# Reshaping an antibody against the YdaS antitoxin

The starting design was an antibody Fv set against YdaS, the antitoxin of the YdaST toxin-antitoxin system. Its heavy chain covered the target from Phe14 to Ile28 and reached Asn60, with a salt bridge from heavy-chain Glu33 to target Arg24. Its light chain lay along target Ile28 through His38, with another salt bridge from light-chain Glu32 to target Arg35.

Target: MTLCDQLLKTADMFCAATGMSRARVSTIVLSGGLRIDHIEAGGDIRTKSFERAMQWFSDNWPDEASWPDGVARPAKALKLEAAE

Starting design: VH: QVQLVQSGAEVKKPGASVKVSCKASGYTSTNLEISWVRQAPGQGIEWMGWIFINTGITNYAQKVQGRVTMTTDRSTSTAYMDLRSLRSDDTAVYYCARLHTGDDEDEDNEDGKNVWGQGTTVTVSS VL: DVVMTQSPLSLPVTLGQPASISCRSSQSLADEFGITNLNWFQQRPGQSPRRLIYKISNRASGVPDRFSGSGSGTDFTLKISRVEAEDVGFYYCMQHYGEDFTFGGGTKVEIK

Modelled complex:
Amino acid sequence: MTLCDQLLKTADMFCAATGMSRARVSTIVLSGGLRIDHIEAGGDIRTKSFERAMQWFSDNWPDEASWPDGVARPAKALKLEAAE
Amino acid sequence: QVQLVQSGAEVKKPGASVKVSCKASGYTSTNLEISWVRQAPGQGIEWMGWIFINTGITNYAQKVQGRVTMTTDRSTSTAYMDLRSLRSDDTAVYYCARLHTGDDEDEDNEDGKNVWGQGTTVTVSS
Amino acid sequence: DVVMTQSPLSLPVTLGQPASISCRSSQSLADEFGITNLNWFQQRPGQSPRRLIYKISNRASGVPDRFSGSGSGTDFTLKISRVEAEDVGFYYCMQHYGEDFTFGGGTKVEIK
């Protein structure tokens, strides 16, 4: 499974589980609402962009949904809590 | 029609917390994105963060991270913004707003329209 | 990270004359497909803001055609072709290129 295939599978499962649109997710994780569509049509993705997107999906994945099979899941980042 | 209705004005002392509510109605989407912003007297607009009502997914502005918690009650389509450790410079009108314009292609349905709540005045004074 | 700078900060105008407000971003707001989520908001005295323009140049529903937006990359302009008394207030640009929203500092439009 290519990096593009992993991104597409992860994004589609995320959108299905959350009800967020693909365009909104694309804007959030790739800074462009048409980026995921372009990748699906055969476009490329930089490795660092892929890693950043996958980290975001892992950090925000719905508790009640399974992570995509065959896709490595980055460890969740520690969120900063209120200091006070 | 699409509406955002906020809770009433609050007067607080330094060190206290405030929780502002924002009830959404008239939307057809299953997961609404609500932003919180504030405007101090005579100042510009400061974005504080957004939350998706159905999932509770958040993104906080760096300036307020650590003092703000945004939550939702999806059964009532209500978003909440809780600001802790209040200071006098937190005195502002707080708005909830639908800032995203819909998909990157067009603004074309009720869920993509820009709507602002009426504002909630929070005054922090001794 | 994106900084939005508006000019002028205050814009006294004569009724019936054109007005122009500038907004500049610290980085290009265009995605690789040329789409730029640059918005303009109007805030009349004592009211909540409302959107005037989205995606640089598209008027929001119910916005009079005397309002127009233009620009690309880092430089954007809001124009009012003939200022009316109801146009008094503050104007803000805003971007949402990534997951954050960023407002400009605002421009006060007032009748001189």

All structures and binding effects here, however plausible, were computed rather than measured. Residues are numbered sequentially along each chain, not by an antibody scheme. Each trial modified the best design so far, called the template, and was compared with it.

## Trial 1: light-chain Glu99→Ala

Light-chain Glu99, in CDR-L3, rested against target Ile28. Changing it to alanine was predicted to be beneficial, and the variant became the template. Ala99 kept the contact, probably without the cost of holding a charge beside a hydrophobic side chain.

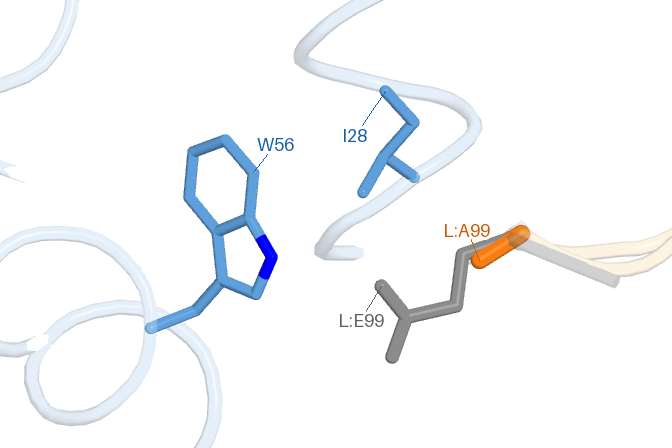
Light-chain Glu99→Ala near target Ile28 and Trp56, with the old side chain gray, the new one orange and target residues blue. These views use one predicted model apiece and draw its polar contacts as dashes; the description keeps to bonds found in a majority of the models.

## Trial 2: heavy-chain Asp103→Trp

In the template, heavy-chain Asp103 of CDR-H3 touched target Thr27 and hydrogen-bonded to it. With tryptophan there, predicted affinity was lower, so the aspartate stayed. The indole met target Ala23 and Gly33 instead, and that nonpolar contact apparently did not repay the lost hydrogen bond.

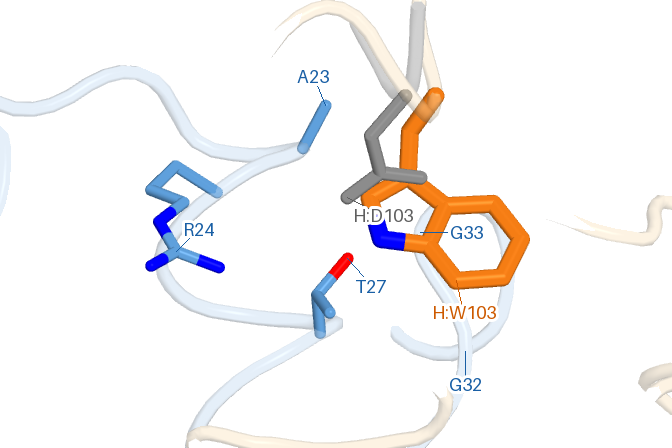
Heavy-chain Asp103→Trp with target Ala23, Arg24, Thr27, Gly32 and Gly33.

## Trial 3: light-chain Phe33→Leu and Ile35→Met

Both changes fell in CDR-L1, where Phe33 lay against target Leu34, Arg35 and His38, and Ile35 against target Leu34. The pair scored below the template and was dropped.

Leu33 no longer reached target Arg35, Met35 only grazed target Leu34, and heavy-chain Asp103 lost its hold on target Thr27. A looser fit against this helix may explain the result, though neither change can be blamed individually.

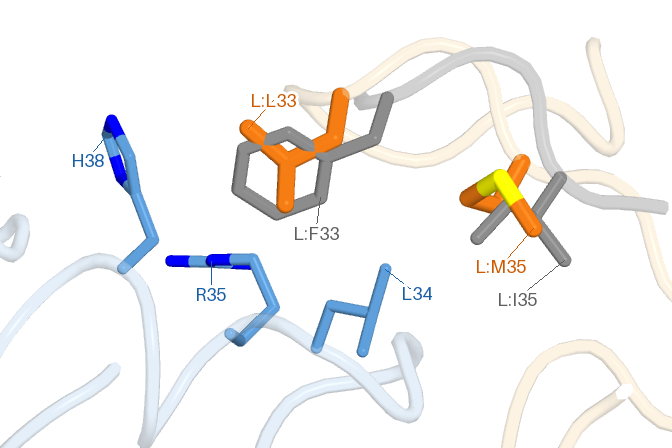
Light-chain Phe33→Leu and Ile35→Met beside target Leu34, Arg35 and His38.

## Trial 4: light-chain Tyr97→Leu

Light-chain Tyr97, in CDR-L3, leaned on Ser31 in a target loop. Leucine was predicted to be neutral, and the template stood. It merely brushed target Thr27, Ser31 and Gly32, while heavy-chain Asn31 picked up a contact with target Gly19. The tyrosine ring seemed to offer little advantage.

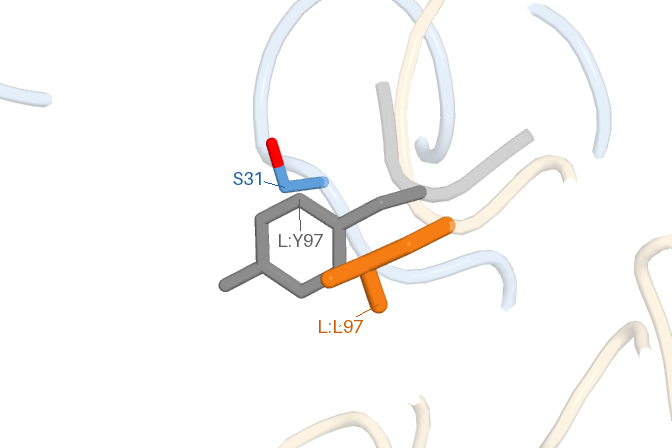
Light-chain Tyr97→Leu next to target Ser31.

## Trial 5: heavy-chain Ile57→Phe

Heavy-chain Ile57, in CDR-H2, nestled against target Phe14, Trp56 and Asn60. Phenylalanine was predicted to be strongly deleterious and was not kept. The variant could not be placed reliably on the target, so its contacts are unknown. The rigid ring may have been too bulky for this largely hydrophobic site.

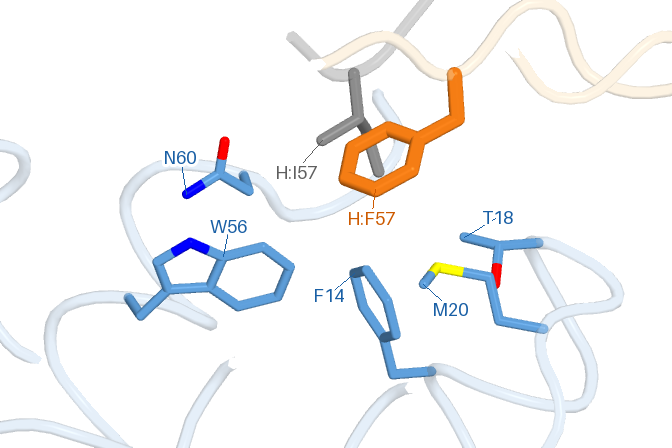
Heavy-chain Ile57→Phe with target Phe14, Thr18, Met20, Trp56 and Asn60.

## Trial 6: light-chain Phe33→Trp

This change enlarged the light-chain ring that spanned target Leu34, Arg35 and His38. Predicted affinity fell, and Phe33 remained. Tryptophan gained a hydrogen bond to target His38 but left Leu34, and heavy-chain Asp103 again parted from target Thr27. The new bond was probably worth less than the original fit.

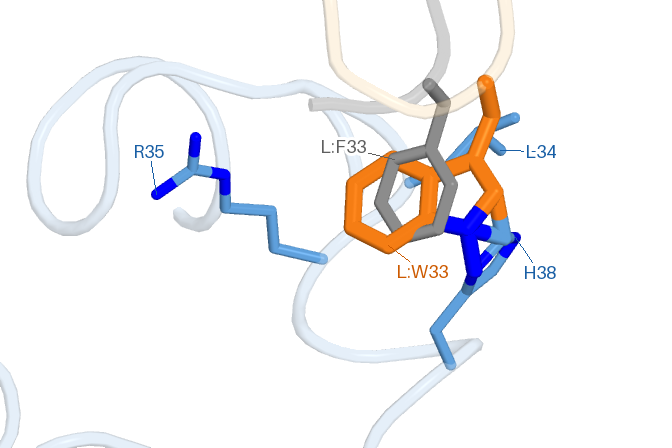
Light-chain Phe33→Trp beside target Leu34, Arg35 and His38.

## Trial 7: light-chain Asp31→Ser

Light-chain Asp31, in CDR-L1, sat against target Gly32. The serine variant scored below the template and was set aside. Serine made no lasting contact with the target, perhaps because it was too short to reach the glycine or supported its own loop less well.

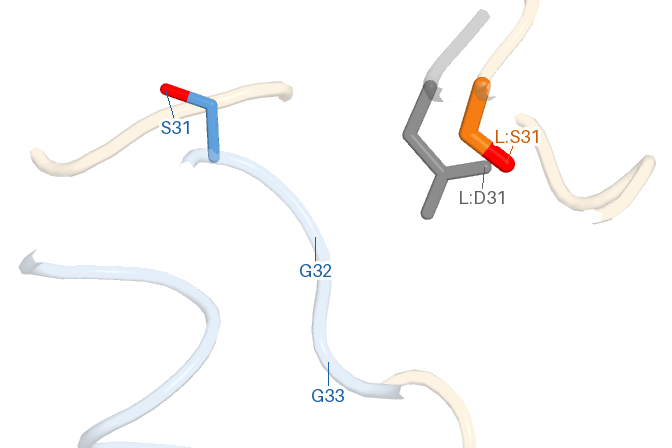
Light-chain Asp31→Ser near target Ser31, Gly32 and Gly33.

## Trial 8: heavy-chain Asn114→Asp

Heavy-chain Asn114, at the base of CDR-H3, had no steady contact with the target. With aspartate, predicted affinity was much higher, and this variant became the template.

Asp114 also stayed clear of the target, but heavy-chain Thr101 replaced heavy-chain His100 against target Arg24. That swap hardly explains so large a gain. An aspartate here often anchors CDR-H3 by pairing with an arginine at the loop's start, in this case heavy-chain Arg98, so the effect may have come through loop shape.

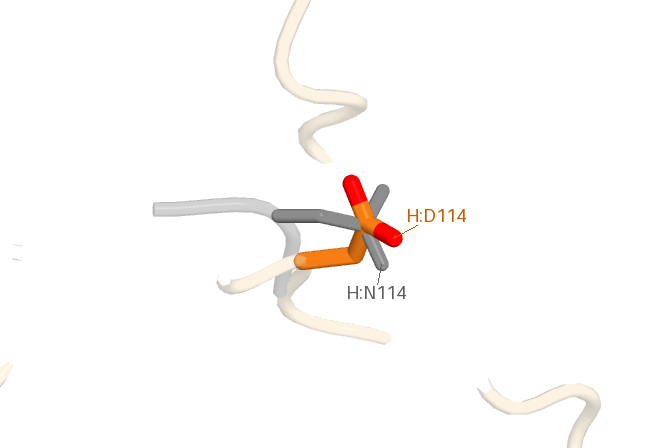
Heavy-chain Asn114→Asp, with no target residue close enough to be drawn.

## Trial 9: heavy-chain Thr101→Ala

Heavy-chain Thr101 now lay against target Arg24. Trimming it to alanine was predicted to be deleterious, so threonine was retained. Ala101 lost the contact and heavy-chain His100 returned to the arginine, suggesting that threonine was the more useful partner.

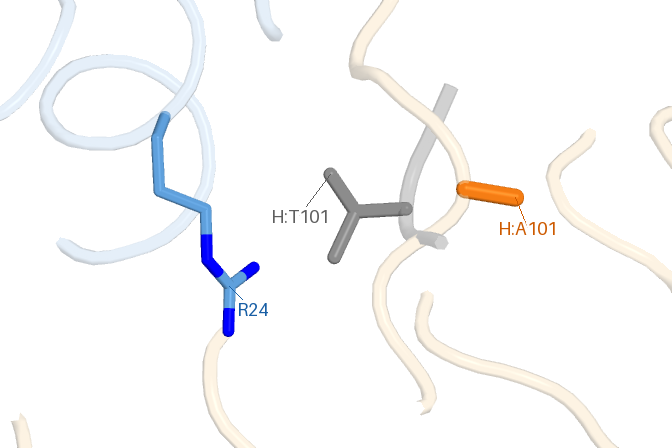
Heavy-chain Thr101→Ala beside target Arg24.

## Trial 10: light-chain Tyr97→Leu

Leucine was tried again in place of light-chain Tyr97, which still touched target Ser31 in the template carrying heavy-chain Asp114. Predicted affinity was about the same, and tyrosine stayed. Leu97 skimmed target Thr27, Ser31 and Gly32, apparently an even trade.

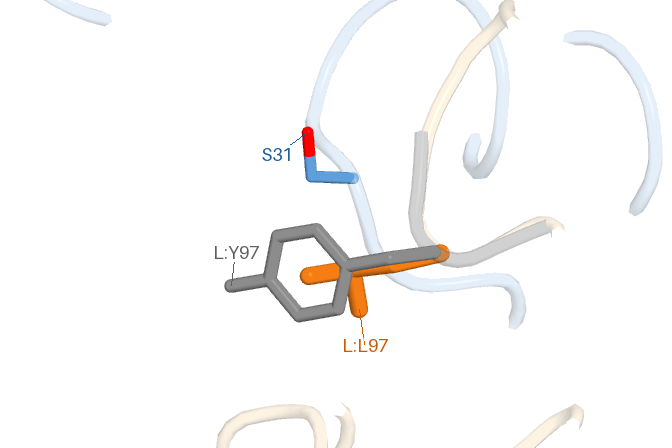
Light-chain Tyr97→Leu and target Ser31.

## Trial 11: heavy-chain Ile57→Val

Heavy-chain Ile57, touching target Phe14 and Asn60 in this template, was shortened by one carbon. The variant scored far below the template and was discarded. Valine contacted target Trp56 and Asn60 but no longer Phe14. Together with the phenylalanine result, this suggested a site that needs enough length to reach Phe14 yet has little room to spare.

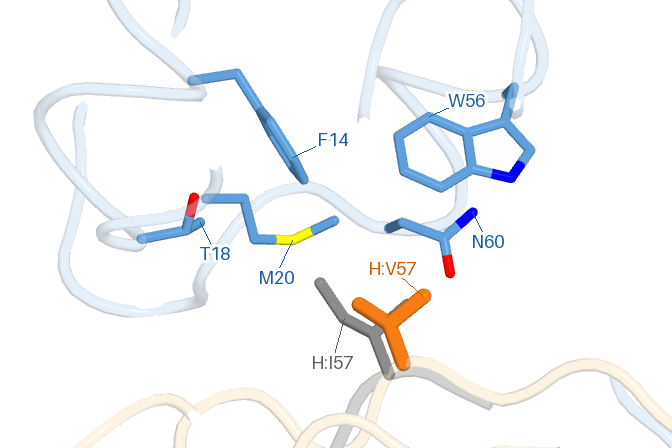
Heavy-chain Ile57→Val with target Phe14, Thr18, Met20, Trp56 and Asn60.

## Trial 12: heavy-chain Ile57→Thr and Thr101→Tyr

These changes replaced heavy-chain Ile57, against target Phe14 and Asn60, and heavy-chain Thr101, against target Arg24. Predicted affinity dropped steeply, and neither was adopted.

No trustworthy binding arrangement emerged. Threonine is as short as valine and more polar, so it may have suited Phe14 poorly, while tyrosine could have crowded Arg24. The trial could not separate these possibilities.

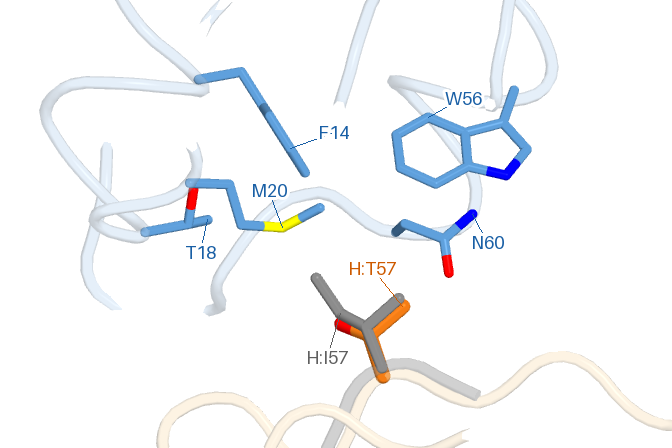
Heavy-chain Ile57→Thr, laid onto the template's pose, with target Phe14, Thr18, Met20, Trp56 and Asn60.

## Trial 13: heavy-chain Asp104→Ala and light-chain Asp31→Pro

Heavy-chain Asp104, in CDR-H3, hydrogen-bonded to target Ser21, and light-chain Asp31 touched target Gly32. Changing both was predicted to be beneficial, and the pair entered the template.

Ala104 gave up the hydrogen bond and only brushed target Ala23 and Leu34. Pro31 kept the Gly32 contact, and the backbone of light-chain Phe33 now hydrogen-bonded to the backbone of target Gly33, Leu34 and Arg35. Meanwhile, light-chain Glu32 lost its packing against target Arg35, and light-chain Ile35 left target Leu34. Proline may have held CDR-L1 in a shape suited to backbone pairing, but this trial alone could not assign credit.

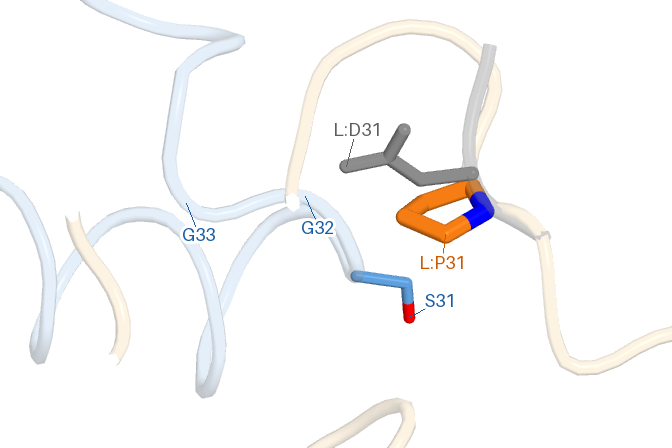
Light-chain Asp31→Pro near target Ser31, Gly32 and Gly33.

## Trial 14: light-chain Pro31→Asp

Light-chain Pro31, against target Gly32, was returned to aspartate while heavy-chain Ala104 stayed. The reversion scored below the template, so proline was kept.

Aspartate still touched Gly32, and light-chain Ile35 regained target Leu34. However, light-chain Phe33 lost its backbone bond to target Gly33, and heavy-chain Asp103 lost both a salt bridge to target Arg24 and its packing against target Thr27. This isolated a predicted benefit from proline, plausibly through loop geometry, while the value of Ala104 remained unknown.

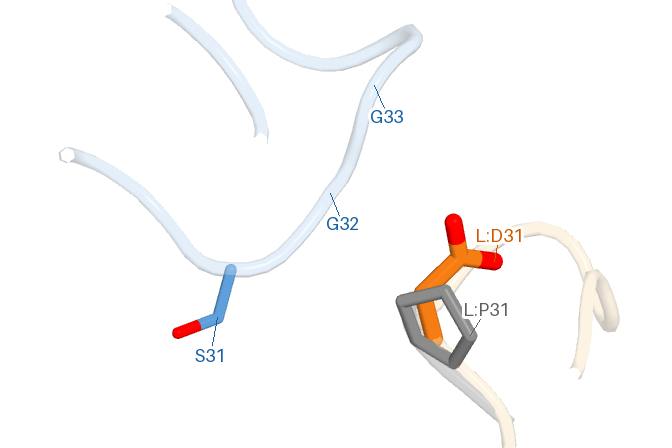
Light-chain Pro31→Asp near target Ser31, Gly32 and Gly33.

## Trial 15: light-chain Tyr97→Leu

Light-chain Tyr97, still against target Ser31, was changed to leucine in the template carrying light-chain Pro31. The change was predicted to be neutral and was not carried forward. Leucine made the same glancing contacts as before, and heavy-chain Ile57 added one with target Trp56. Across these templates, the ring appeared dispensable.

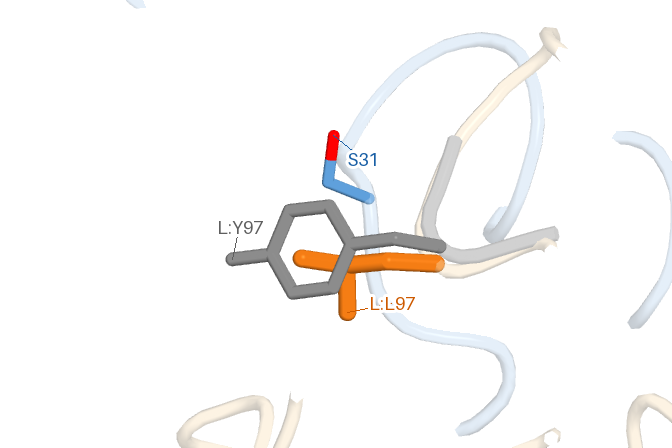
Light-chain Tyr97→Leu alongside target Ser31.

## Trial 16: light-chain Phe33→Asn

Light-chain Phe33 combined its backbone hydrogen bonds with ring contacts to target Leu34, Arg35 and His38. Asparagine gave much lower predicted affinity and was rejected.

Asn33 still touched Arg35 and His38 but lost Leu34 and the backbone bonds, while heavy-chain Ile57 gained target Trp56. Since asparagine has the same backbone groups, the phenyl ring had probably helped hold them in place.

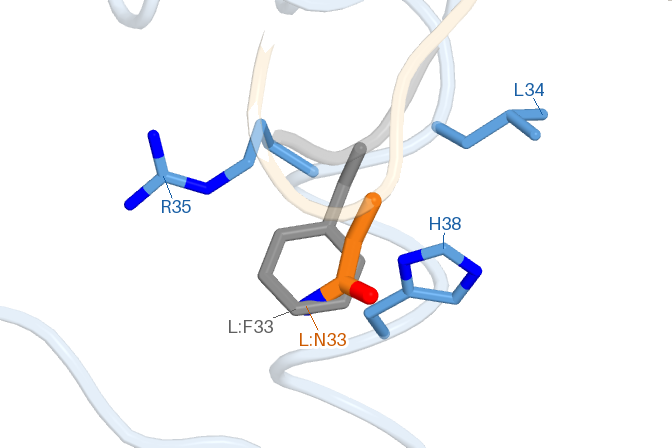
Light-chain Phe33→Asn beside target Leu34, Arg35 and His38.

## Trial 17: heavy-chain Trp50→Tyr and Phe52→Ala

In CDR-H2, heavy-chain Trp50 covered target Ile28 and heavy-chain Phe52 covered target Met20. The double change was predicted to be strongly deleterious, leaving the template as it was. The variant's position on the target was too uncertain to interpret. Shrinking one ring and removing the other likely cost hydrophobic contact, though their separate shares are unknown.

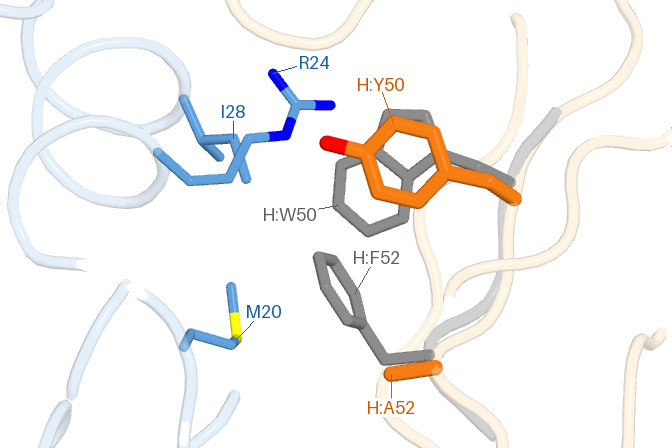
Heavy-chain Trp50→Tyr and Phe52→Ala, laid onto the template's pose, with target Met20, Arg24 and Ile28.

## The resulting design

The best design came from trial 13, carrying light-chain Glu99→Ala and Asp31→Pro with heavy-chain Asn114→Asp and Asp104→Ala. Its predicted affinity was far higher than that of the starting design, and its interface was modelled with confidence.

Final design: VH: QVQLVQSGAEVKKPGASVKVSCKASGYTSTNLEISWVRQAPGQGIEWMGWIFINTGITNYAQKVQGRVTMTTDRSTSTAYMDLRSLRSDDTAVYYCARLHTGDAEDEDNEDGKDVWGQGTTVTVSS VL: DVVMTQSPLSLPVTLGQPASISCRSSQSLAPEFGITNLNWFQQRPGQSPRRLIYKISNRASGVPDRFSGSGSGTDFTLKISRVEAEDVGFYYCMQHYGADFTFGGGTKVEIK

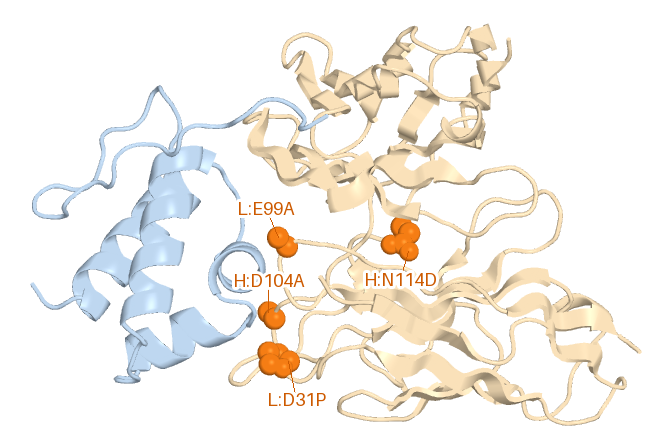
The final complex, with the target pale blue, the binder pale orange and side chains that differ from the start as orange spheres.

## What the predictions favor against YdaS

The predictions favor closely fitted hydrophobic side chains at two sites. Target Phe14 and Asn60 were best served by heavy-chain Ile57, with nearby Ile28 and Met20 covered by heavy-chain Trp50 and Phe52, which were tested only together. Target Leu34, Arg35 and His38 preferred light-chain Phe33, with light-chain Pro31 apparently supporting the backbone pairing. Beside target Ile28, light-chain position 99 did better with alanine than glutamate.

Around target Arg24 and Thr27, the predictions favor heavy-chain Thr101 and the hydrogen-bonding, acidic Asp103, backed from a distance by Asp114. The salt bridges from heavy-chain Glu33 to target Arg24 and light-chain Glu32 to target Arg35 persisted but were never tested. Light-chain position 97 accepted tyrosine or leucine.

On these predictions, the things to avoid are a larger or smaller residue at heavy-chain 57, a bulkier or polar one at light-chain 33, serine at light-chain 31, shrinking both CDR-H2 aromatics, and trading heavy-chain Asp103 for hydrophobic bulk.